User: The target is biogenesis of lysosome-related organelles complex 1 subunit 1.

Target sequence: MLSRLLKEHQAKQNERKELQGEPKSRVAQAYMNQRKLDHEVKTLQVQAAQFAKQTGQWIGMVENFNQALKEIGDVENWARSIELDMRTIATALEYVYKGQLQSAPS

Starting minibinder sequence: SELARLIIRFLLRLLPPLKDVKERLKRGEISPEKAEKVIELGMKIVDELIDLVGGEDPEKLHEIEKAFEEVVS

Backbone model:
């Protein structure tokens, strides 16, 4: 996944340099840049949705573990602590992913 | 990174309940089926989180992997 994102970033940079070289293409260059940006935003939205889905699957795994612990009994303190840490990690994952996407367009 | 630190803390927090489950099983206080279910689900979580941290702190992850292997052995 990260390797694919890097390759897509490199391709964008190469295409941008070619467009900048033509003198009468400022209006066409602005139009092409806007369409490229729109495509990049949609690609990032798809990747964010995939990341959210993977995070949700991880939350489900932790919930299944906590349910199995509760079936044993006398473990409610650990189940609560595990749930709180899971929520902290899930929040941190969303924040880091969103921050990386917003702060790394260059 | 902070994310890796949070994940490592979570992995360390999984050790006490897995140890307790193994000790109760040895004393005959819980059913083997329930104990194995907890351990299996716990180890699946551990594998996912170790993959997620990757190479950010390989020495700490190695210590954590050893601790989980000792608990489930």
């Amino acid at each position: 996944m990260l390797s694919r994102l890097l390759k897509e970033h490199q391709a964008k940079q190469n295409e941008r340099k070619e467009l900048q070289g033509e003198p009468k293409s400022r209006v066409a260059q602005a139009y092409m840049n806007q369409r490229k940006l729109d495509h990049e935003v949609k690609t990032l939205q798809v990747q964010a949705a995939q990341f959210a889905k993977q995070t949700g699957q991880w939350i489900g795994m932790v919930e299944n573990f906590n349910q199995a612990l509760k079936e044993i009994g006398d473990v409610e303190n650990w189940a609560r602590s595990i749930e709180l840490d899971m929520r902290t990690i899930a929040t941190a994952l969303e924040y880091v992913y969103k921050g990386q996407l917003q702060s790394a367009p260059s | 990174s902070e994310l890796a630190r949070l994940i490592i803390r979570f992995l360390l927090r999984l050790l006490p309940p897995l140890k307790d489950v193994k000790e109760r099983l040895k004393r005959g206080e819980i059913s083997p089926e329930k104990a194995e279910k907890v351990i299996e689900l716990g180890m699946k979580i551990v594998d996912e989180l170790i993959d997620l941290v990757g190479g950010e702190d390989p020495e700490k992850l190695h210590e954590i992997e050893k601790a989980f292997e000792e608990v489930v052995s």

All structures and binding effects here are computed, and confirming them would take experiments.

In the first round, is Glu48Ser/His62Ser in the binder an upgrade over the starting design?

Model: No, it's predicted to be a sideways move. Binder Glu48, in helix 2, rests against target Met61, while the shorter serine only grazes target Trp58 and Met61. Position 62, in helix 3, has no lasting contact as either residue. Neither original side chain seems essential here, and the starting design stays the running best.

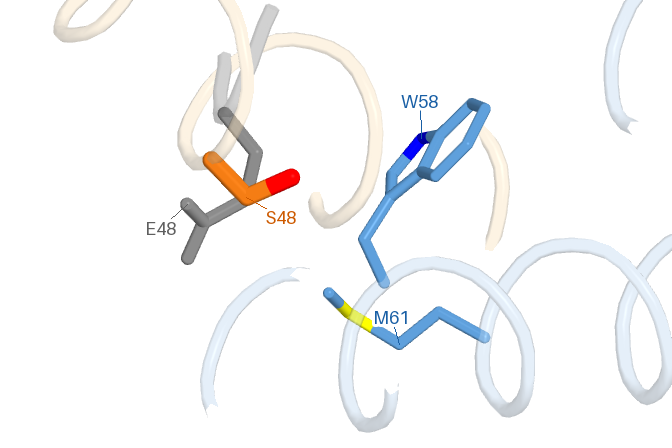
Glu48Ser, with the old side chain in gray, the new one in orange, and target Trp58 and Met61 in blue. In every panel, a dashed line is a polar contact in that particular model; a bond that most other predictions lack is treated as absent in the text.

User: Does Lys34Arg do anything to binding at all?

Model: Not really, it's predicted to be neutral. Both lysine and arginine at this helix 2 position just brush target Glu71 and Ile72. The charge is preserved and the contact stays marginal, which probably explains the result. Lys34 stays.

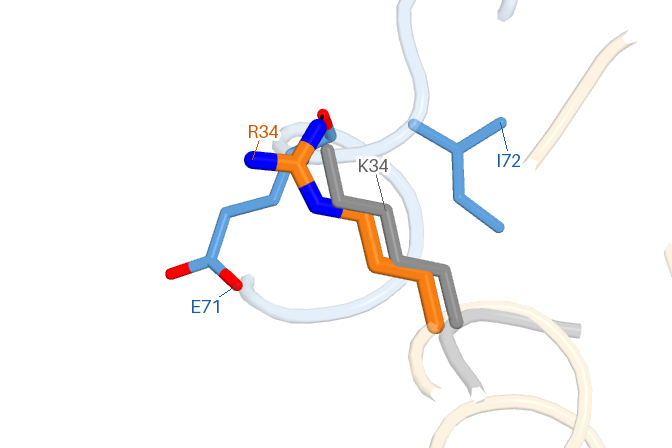
Lys34Arg beside target Glu71 and Ile72.

User: State whether Ile30Leu is favourable or unfavourable for binding.

Model: Neither; it looks neutral in the predictions. Binder Ile30 sits in a loop and leans on target Ile72, and leucine does the same. This hydrophobic contact appears indifferent to where the side chain branches, and the substitution is not kept.

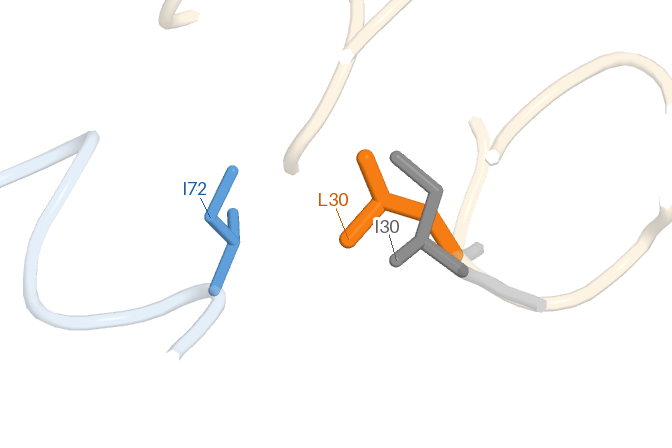
Ile30Leu beside target Ile72.

User: Is Arg9Lys an upgrade over the running best?

Model: No, the prediction is a sideways move, so Arg9 stays. This helix 1 arginine forms a salt bridge with target Asp85, whereas the shorter lysine hardly reaches it. That bridge seems to contribute little, perhaps because binder Arg13 also pairs with the same aspartate.

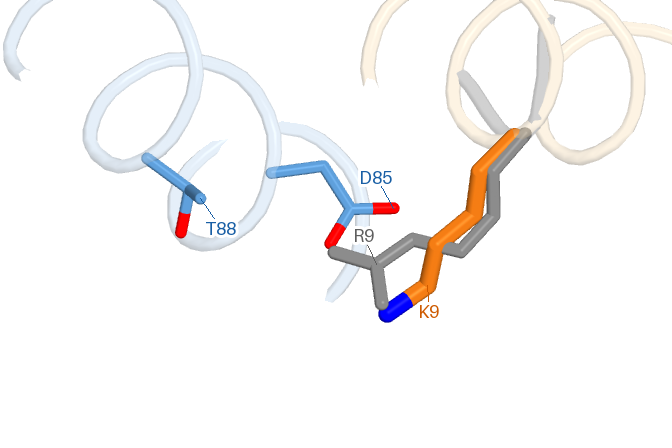
Arg9Lys with target Asp85 and Thr88.

User: Does Ile7Leu/Arg24Gln do anything to binding?

Model: Not really, the pair is computed to be neutral and is set aside. Both positions are in helix 1. Leucine preserves the contact that binder Ile7 makes with target Ile89. Binder Arg24 hydrogen bonds to the backbone of target Gly73 and Asp74, in a loop, while glutamine only skims target Ile72. Those hydrogen bonds look dispensable, at least in this combination.

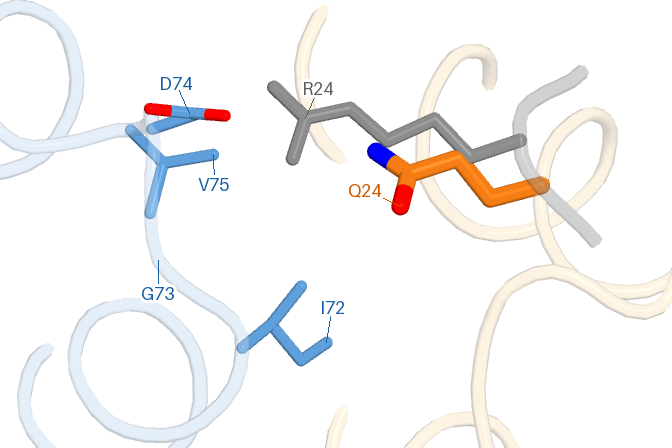
Arg24Gln with target Ile72, Gly73, Asp74 and Val75.

User: Is Lys34Ala/Leu41Met favourable or unfavourable?

Model: Neither; predicted binding is about the same. In helix 2, methionine lies against target Asn64 and Phe65 just as binder Leu41 does. Alanine at 34 retains only a faint touch on target Ile72, and binder Lys37 loses its contact with target Ala68. One flexible hydrophobic side chain apparently stands in for another at 41. The running best is unchanged.

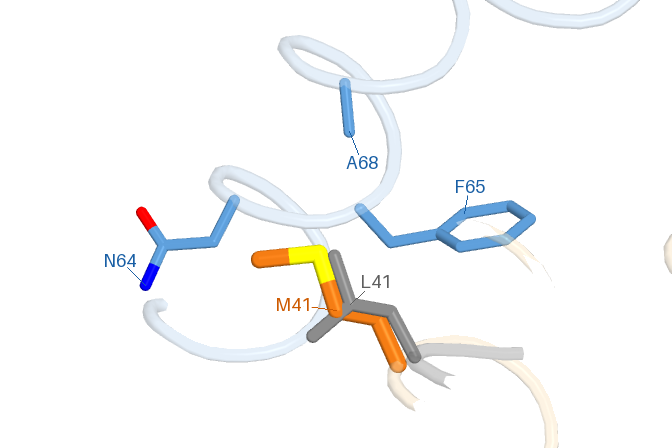
Leu41Met with target Asn64, Phe65 and Ala68.

User: Is Leu18Trp/Ile45Phe an upgrade?

Model: No, it's a predicted downgrade and is dropped. Binder Leu18 in helix 1 and Ile45 in helix 2 both meet target Phe65, and Ile45 also meets target Met61 and Val62. The variant cannot be placed reliably on the target, so its contacts are unknown. Two larger aromatic side chains may overcrowd this patch, though neither can be blamed individually.

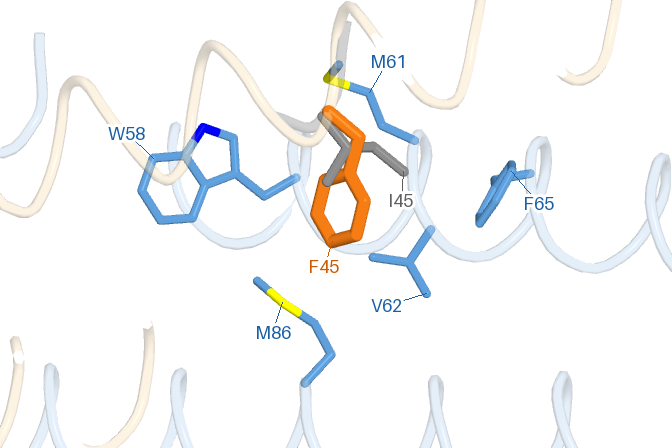
Ile45Phe with target Trp58, Met61, Val62, Phe65 and Met86.

User: Does Arg24Pro do anything to binding at all?

Model: Yes, it's predicted to weaken it, so Arg24 stays. The arginine bonds to the backbone of target Gly73 and Asp74, while the proline variant has no dependable modelled arrangement. Since the glutamine variant gives up those bonds without evident cost, the likelier cause is proline itself, which lacks a backbone amide hydrogen and may distort helix 1.

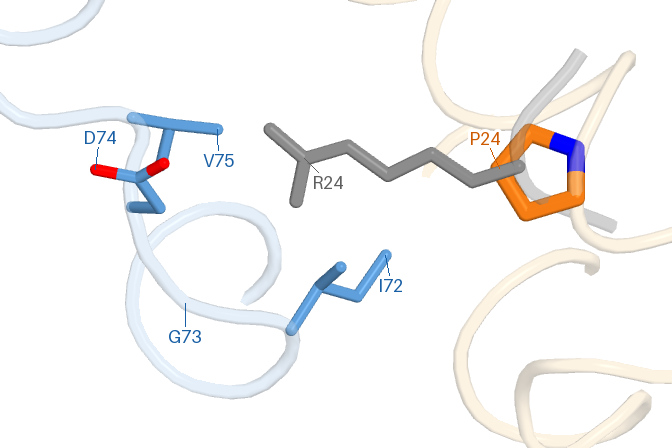
Arg24Pro with target Ile72, Gly73, Asp74 and Val75.

User: State whether Ile45Leu is favourable or unfavourable.

Model: Neither; it's modelled as neutral and is not adopted. Leucine keeps binder Ile45's contacts with target Val62 and Phe65 but lets go of Met61. This part of the target seems to accept a differently shaped aliphatic side chain of the same size.

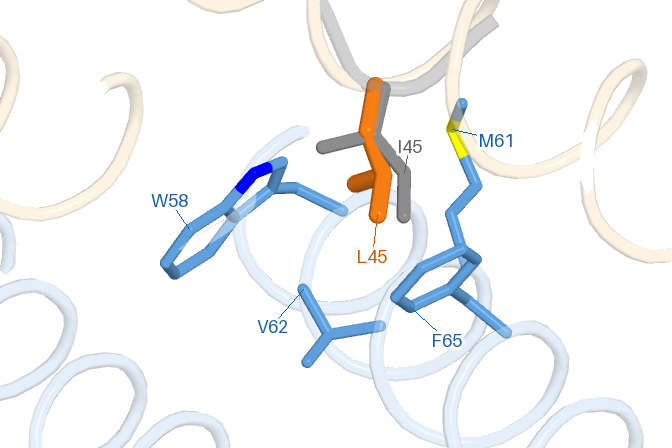
Ile45Leu with target Trp58, Met61, Val62 and Phe65.

User: Is Leu52Phe an upgrade over the running best?

Model: Yes, it's a predicted upgrade. Binder Leu52, in helix 2, only grazes target Leu93, whereas phenylalanine settles against target Phe51, Gln54 and Trp58. The larger, flat ring plausibly covers an aromatic surface that leucine leaves unused.

Other contacts shift too. Binder Ile7 and Glu48 now meet target Trp58, and Glu48 hydrogen bonds to target Gln54. Binder Phe10 leaves target Trp58 and Val62, and binder Arg9 loses its salt bridge with target Asp85. Leu52Phe is carried forward in the new running best.

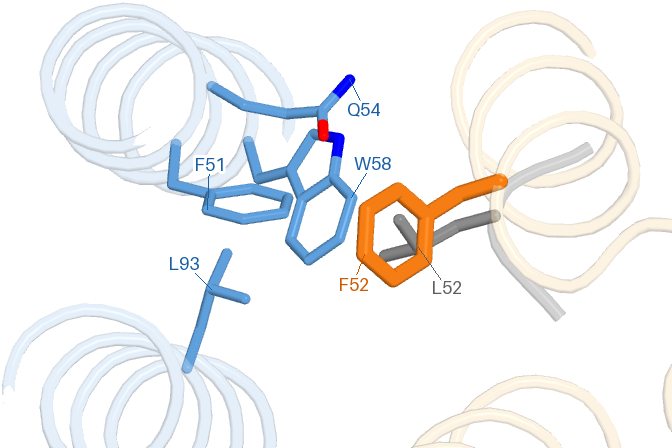
Leu52Phe with target Phe51, Gln54, Trp58 and Leu93.

User: Does Arg24Ile/Glu48Arg do anything to binding?

Model: Yes, it's expected to weaken it greatly, and it is discarded. In the running best, binder Arg24 bonds to the backbone of target Gly73, while binder Glu48 bonds to target Gln54 and lies against Trp58 and Met61. The variant yields no trustworthy complex to inspect. Reversing the charge at 48, placing a branched hydrophobic residue at 24, or both together could be responsible.

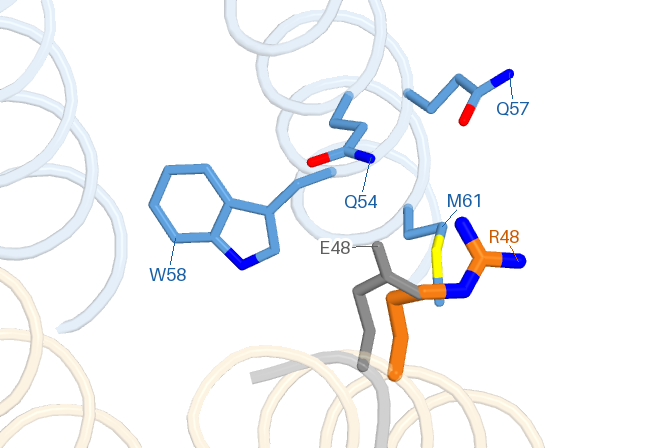
Glu48Arg with target Gln54, Gln57, Trp58 and Met61.

User: Is Ile30Val favourable or unfavourable for binding?

Model: Neither; the prediction is neutral, so Ile30 stays. The smaller valine still reaches target Ile72 from the binder loop, and binder Lys34 gains a hydrogen bond to the backbone of target Glu71. Together with Ile30Leu, this suggests that several aliphatic side chains serve about equally here.

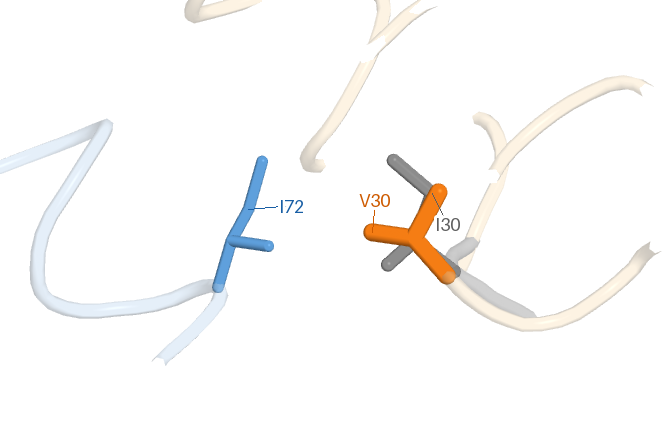
Ile30Val beside target Ile72.

User: Is Arg13Leu/Leu14Ile an upgrade?

Model: No, it's computed as a sideways move and is not kept. In helix 1, binder Arg13 hydrogen bonds to target Ser81 and forms a salt bridge with Asp85. Leucine still touches that aspartate but can make neither bond. Isoleucine at 14 preserves the contacts with target Phe65 and Ile82. Binder Glu48 loses its bond to target Gln54, while binder Arg9 regains its bridge to target Asp85, which may offset the losses.

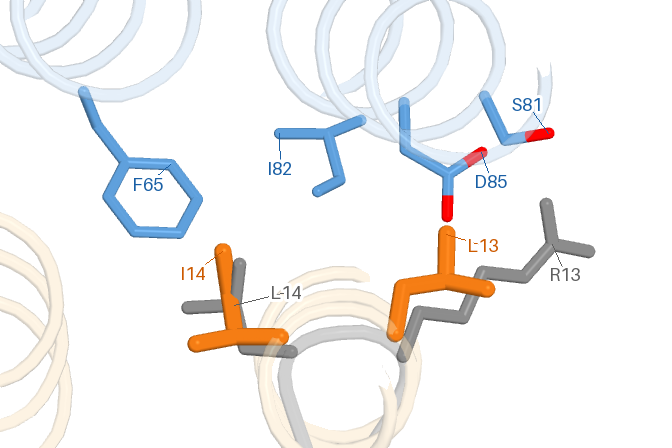
Arg13Leu/Leu14Ile with target Phe65, Ser81, Ile82 and Asp85.

User: Does Lys44Met do anything to binding at all?

Model: Yes, it weakens predicted binding, so Lys44 stays. This helix 2 lysine only brushes target Met61, and methionine makes fuller contact. Binder Phe10 also gains target Val62, and binder Phe52 gains target Leu93. However, binder Ile7 loses target Trp58, and binder Glu48 loses its bond to target Gln54. The contacts don't clearly explain the result, but they show that added hydrophobic contact need not help.

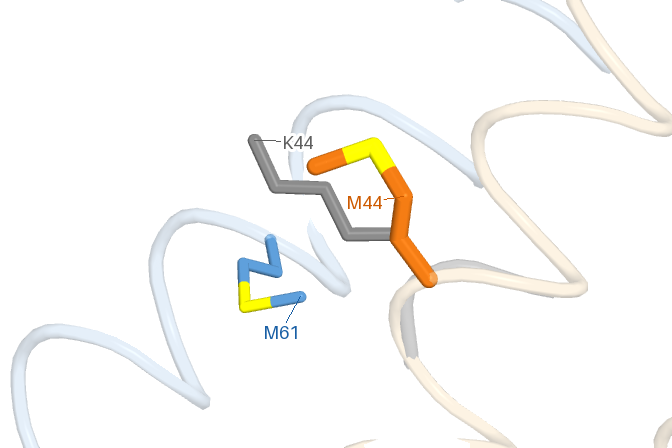
Lys44Met beside target Met61.

User: State whether Ile7Thr/Arg24Lys is favourable or unfavourable.

Model: Unfavourable, by prediction, and it is dropped. Binder Ile7 rests against target Trp58 and Ile89, while the smaller, polar threonine scarcely reaches Ile89. Lysine at 24 trades the backbone bond to target Gly73 for glancing contact with Asp74 and Val75. Binder Glu48 loses target Gln54 and Trp58, although binder Arg9 regains target Asp85 and binder Lys34 meets target Ile72. Since Ile7Leu/Arg24Gln is tolerated earlier, lost hydrophobic contact at 7 is a plausible cause, but it is not isolated.

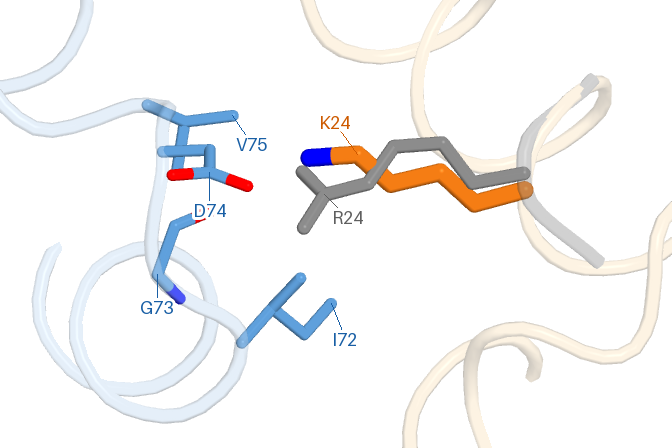
Arg24Lys with target Ile72, Gly73, Asp74 and Val75.

User: Is Glu40Ser/Lys44Glu an upgrade over the running best?

Model: No, it's a predicted sideways move and is set aside. In helix 2, position 40 has no persistent contact either way, and glutamate at 44 grazes target Met61 as lysine does. Binder Lys37 gains a salt bridge with target Glu71, and binder Glu48 a hydrogen bond to target Trp58, without evident benefit. Position 44 seems to accept either charge more readily than methionine.

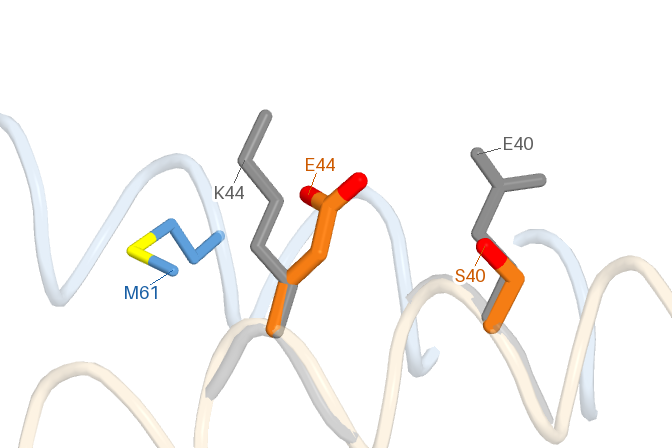
Glu40Ser/Lys44Glu with target Met61.

User: Does Arg13His/Gly42Ser do anything to binding?

Model: Yes, it's modelled to weaken it, and it is not kept. Histidine at 13 hydrogen bonds to target Asp85 but lacks arginine's salt bridge and its bond to target Ser81. In helix 2, serine presses against target Phe65, which binder Gly42 hardly meets. Binder Phe10 exchanges target Met86 for Trp58, which binder Ile7 loses. Since the Arg13Leu variant is tolerated, crowding at 42 may matter, but that variant also has the Arg9 bridge, so the cause stays open.

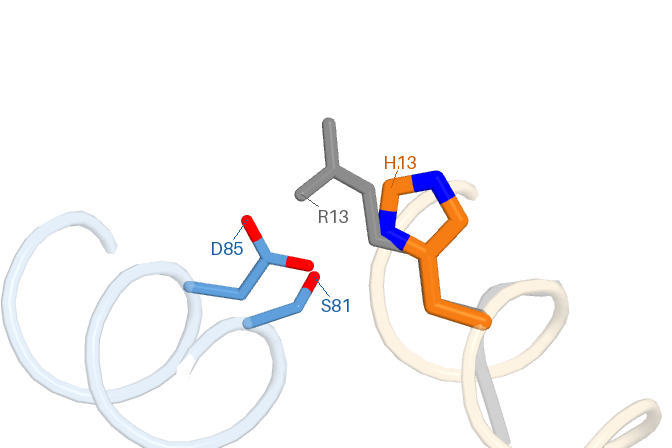
Arg13His with target Ser81 and Asp85.

User: Is Leu3Ile/Val38Ile favourable or unfavourable?

Model: Favourable, according to the prediction. In helix 1, binder Leu3 only skims target Ile89, Ala92 and Leu93, whereas isoleucine sits firmly against Ala92 and Leu93. In helix 2, isoleucine at 38 brings an extra carbon to the patch valine already meets, target Phe65, Ala68, Leu69 and Ile72.

Binder Arg13 fits closer to target Ser81, binder Glu48 hydrogen bonds to target Trp58, and target Ile72 gains binder Lys34 while losing binder Val21. Snugger hydrophobic packing probably helps, though neither substitution can take the credit alone. Both are carried forward.

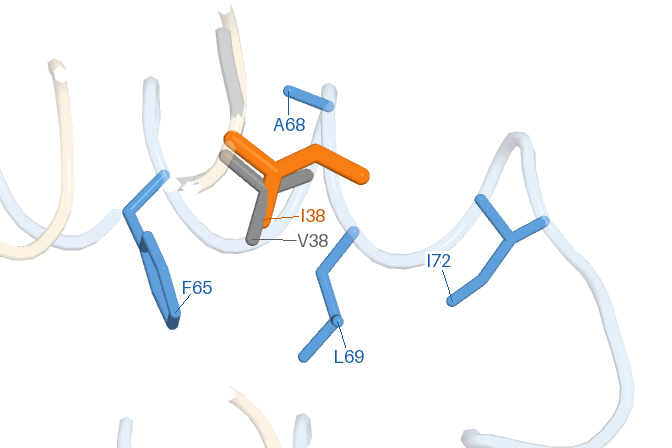
Val38Ile with target Phe65, Ala68, Leu69 and Ile72.

User: Which design is best overall?

Model: The one carrying Leu3Ile/Val38Ile/Leu52Phe, which is predicted to bind far better than the starting design.

Final sequence: SEIARLIIRFLLRLLPPLKDVKERLKRGEISPEKAEKIIELGMKIVDELIDFVGGEDPEKLHEIEKAFEEVVS

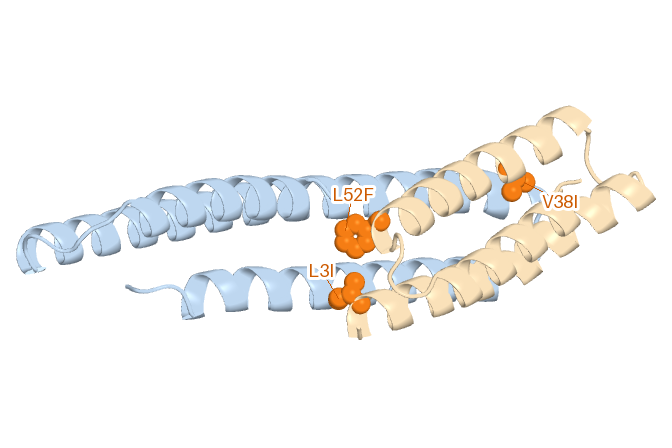
The whole final complex, with the target in pale blue, the binder in pale orange, and the side chains changed by Leu3Ile/Val38Ile/Leu52Phe as orange spheres.

User: What does this target want from a binder?

Model: The predictions favour a broad hydrophobic face built from two helices. On helix 1, binder Ile3, Ile7 and Phe10 cover target Ile82, Met86, Ile89, Ala92 and Leu93, while binder Pro16, Pro17 and Asp20 meet target Trp78. Binder Leu14, Leu18, Ile38, Leu41 and Ile45 surround target Phe65, where medium-sized, nonaromatic hydrophobic side chains appear to fit. An aliphatic residue at binder position 30 suits target Ile72. The clearest single gain is an aromatic ring at binder position 52, against target Phe51 and Trp58, and isoleucines at 3 and 38 help as a pair.

Polar contacts look more negotiable. Binder Arg13 pairs with target Ser81 and Asp85, binder Arg24 with the backbone of target Ile72 and Gly73, and binder Glu48 with target Trp58, yet each is replaced in some variant without predicted loss.

The predictions argue against proline at binder position 24 and methionine in place of a charged residue at 44. With less certainty about the individual cause, they also disfavour bulky aromatics at 18 and 45 together, Ile7Thr/Arg24Lys, Arg13His/Gly42Ser and, most strongly, Arg24Ile/Glu48Arg. Overall, they favour intact helices, only modest size changes around target Phe65, and an aromatic side chain where the target's own rings are within reach.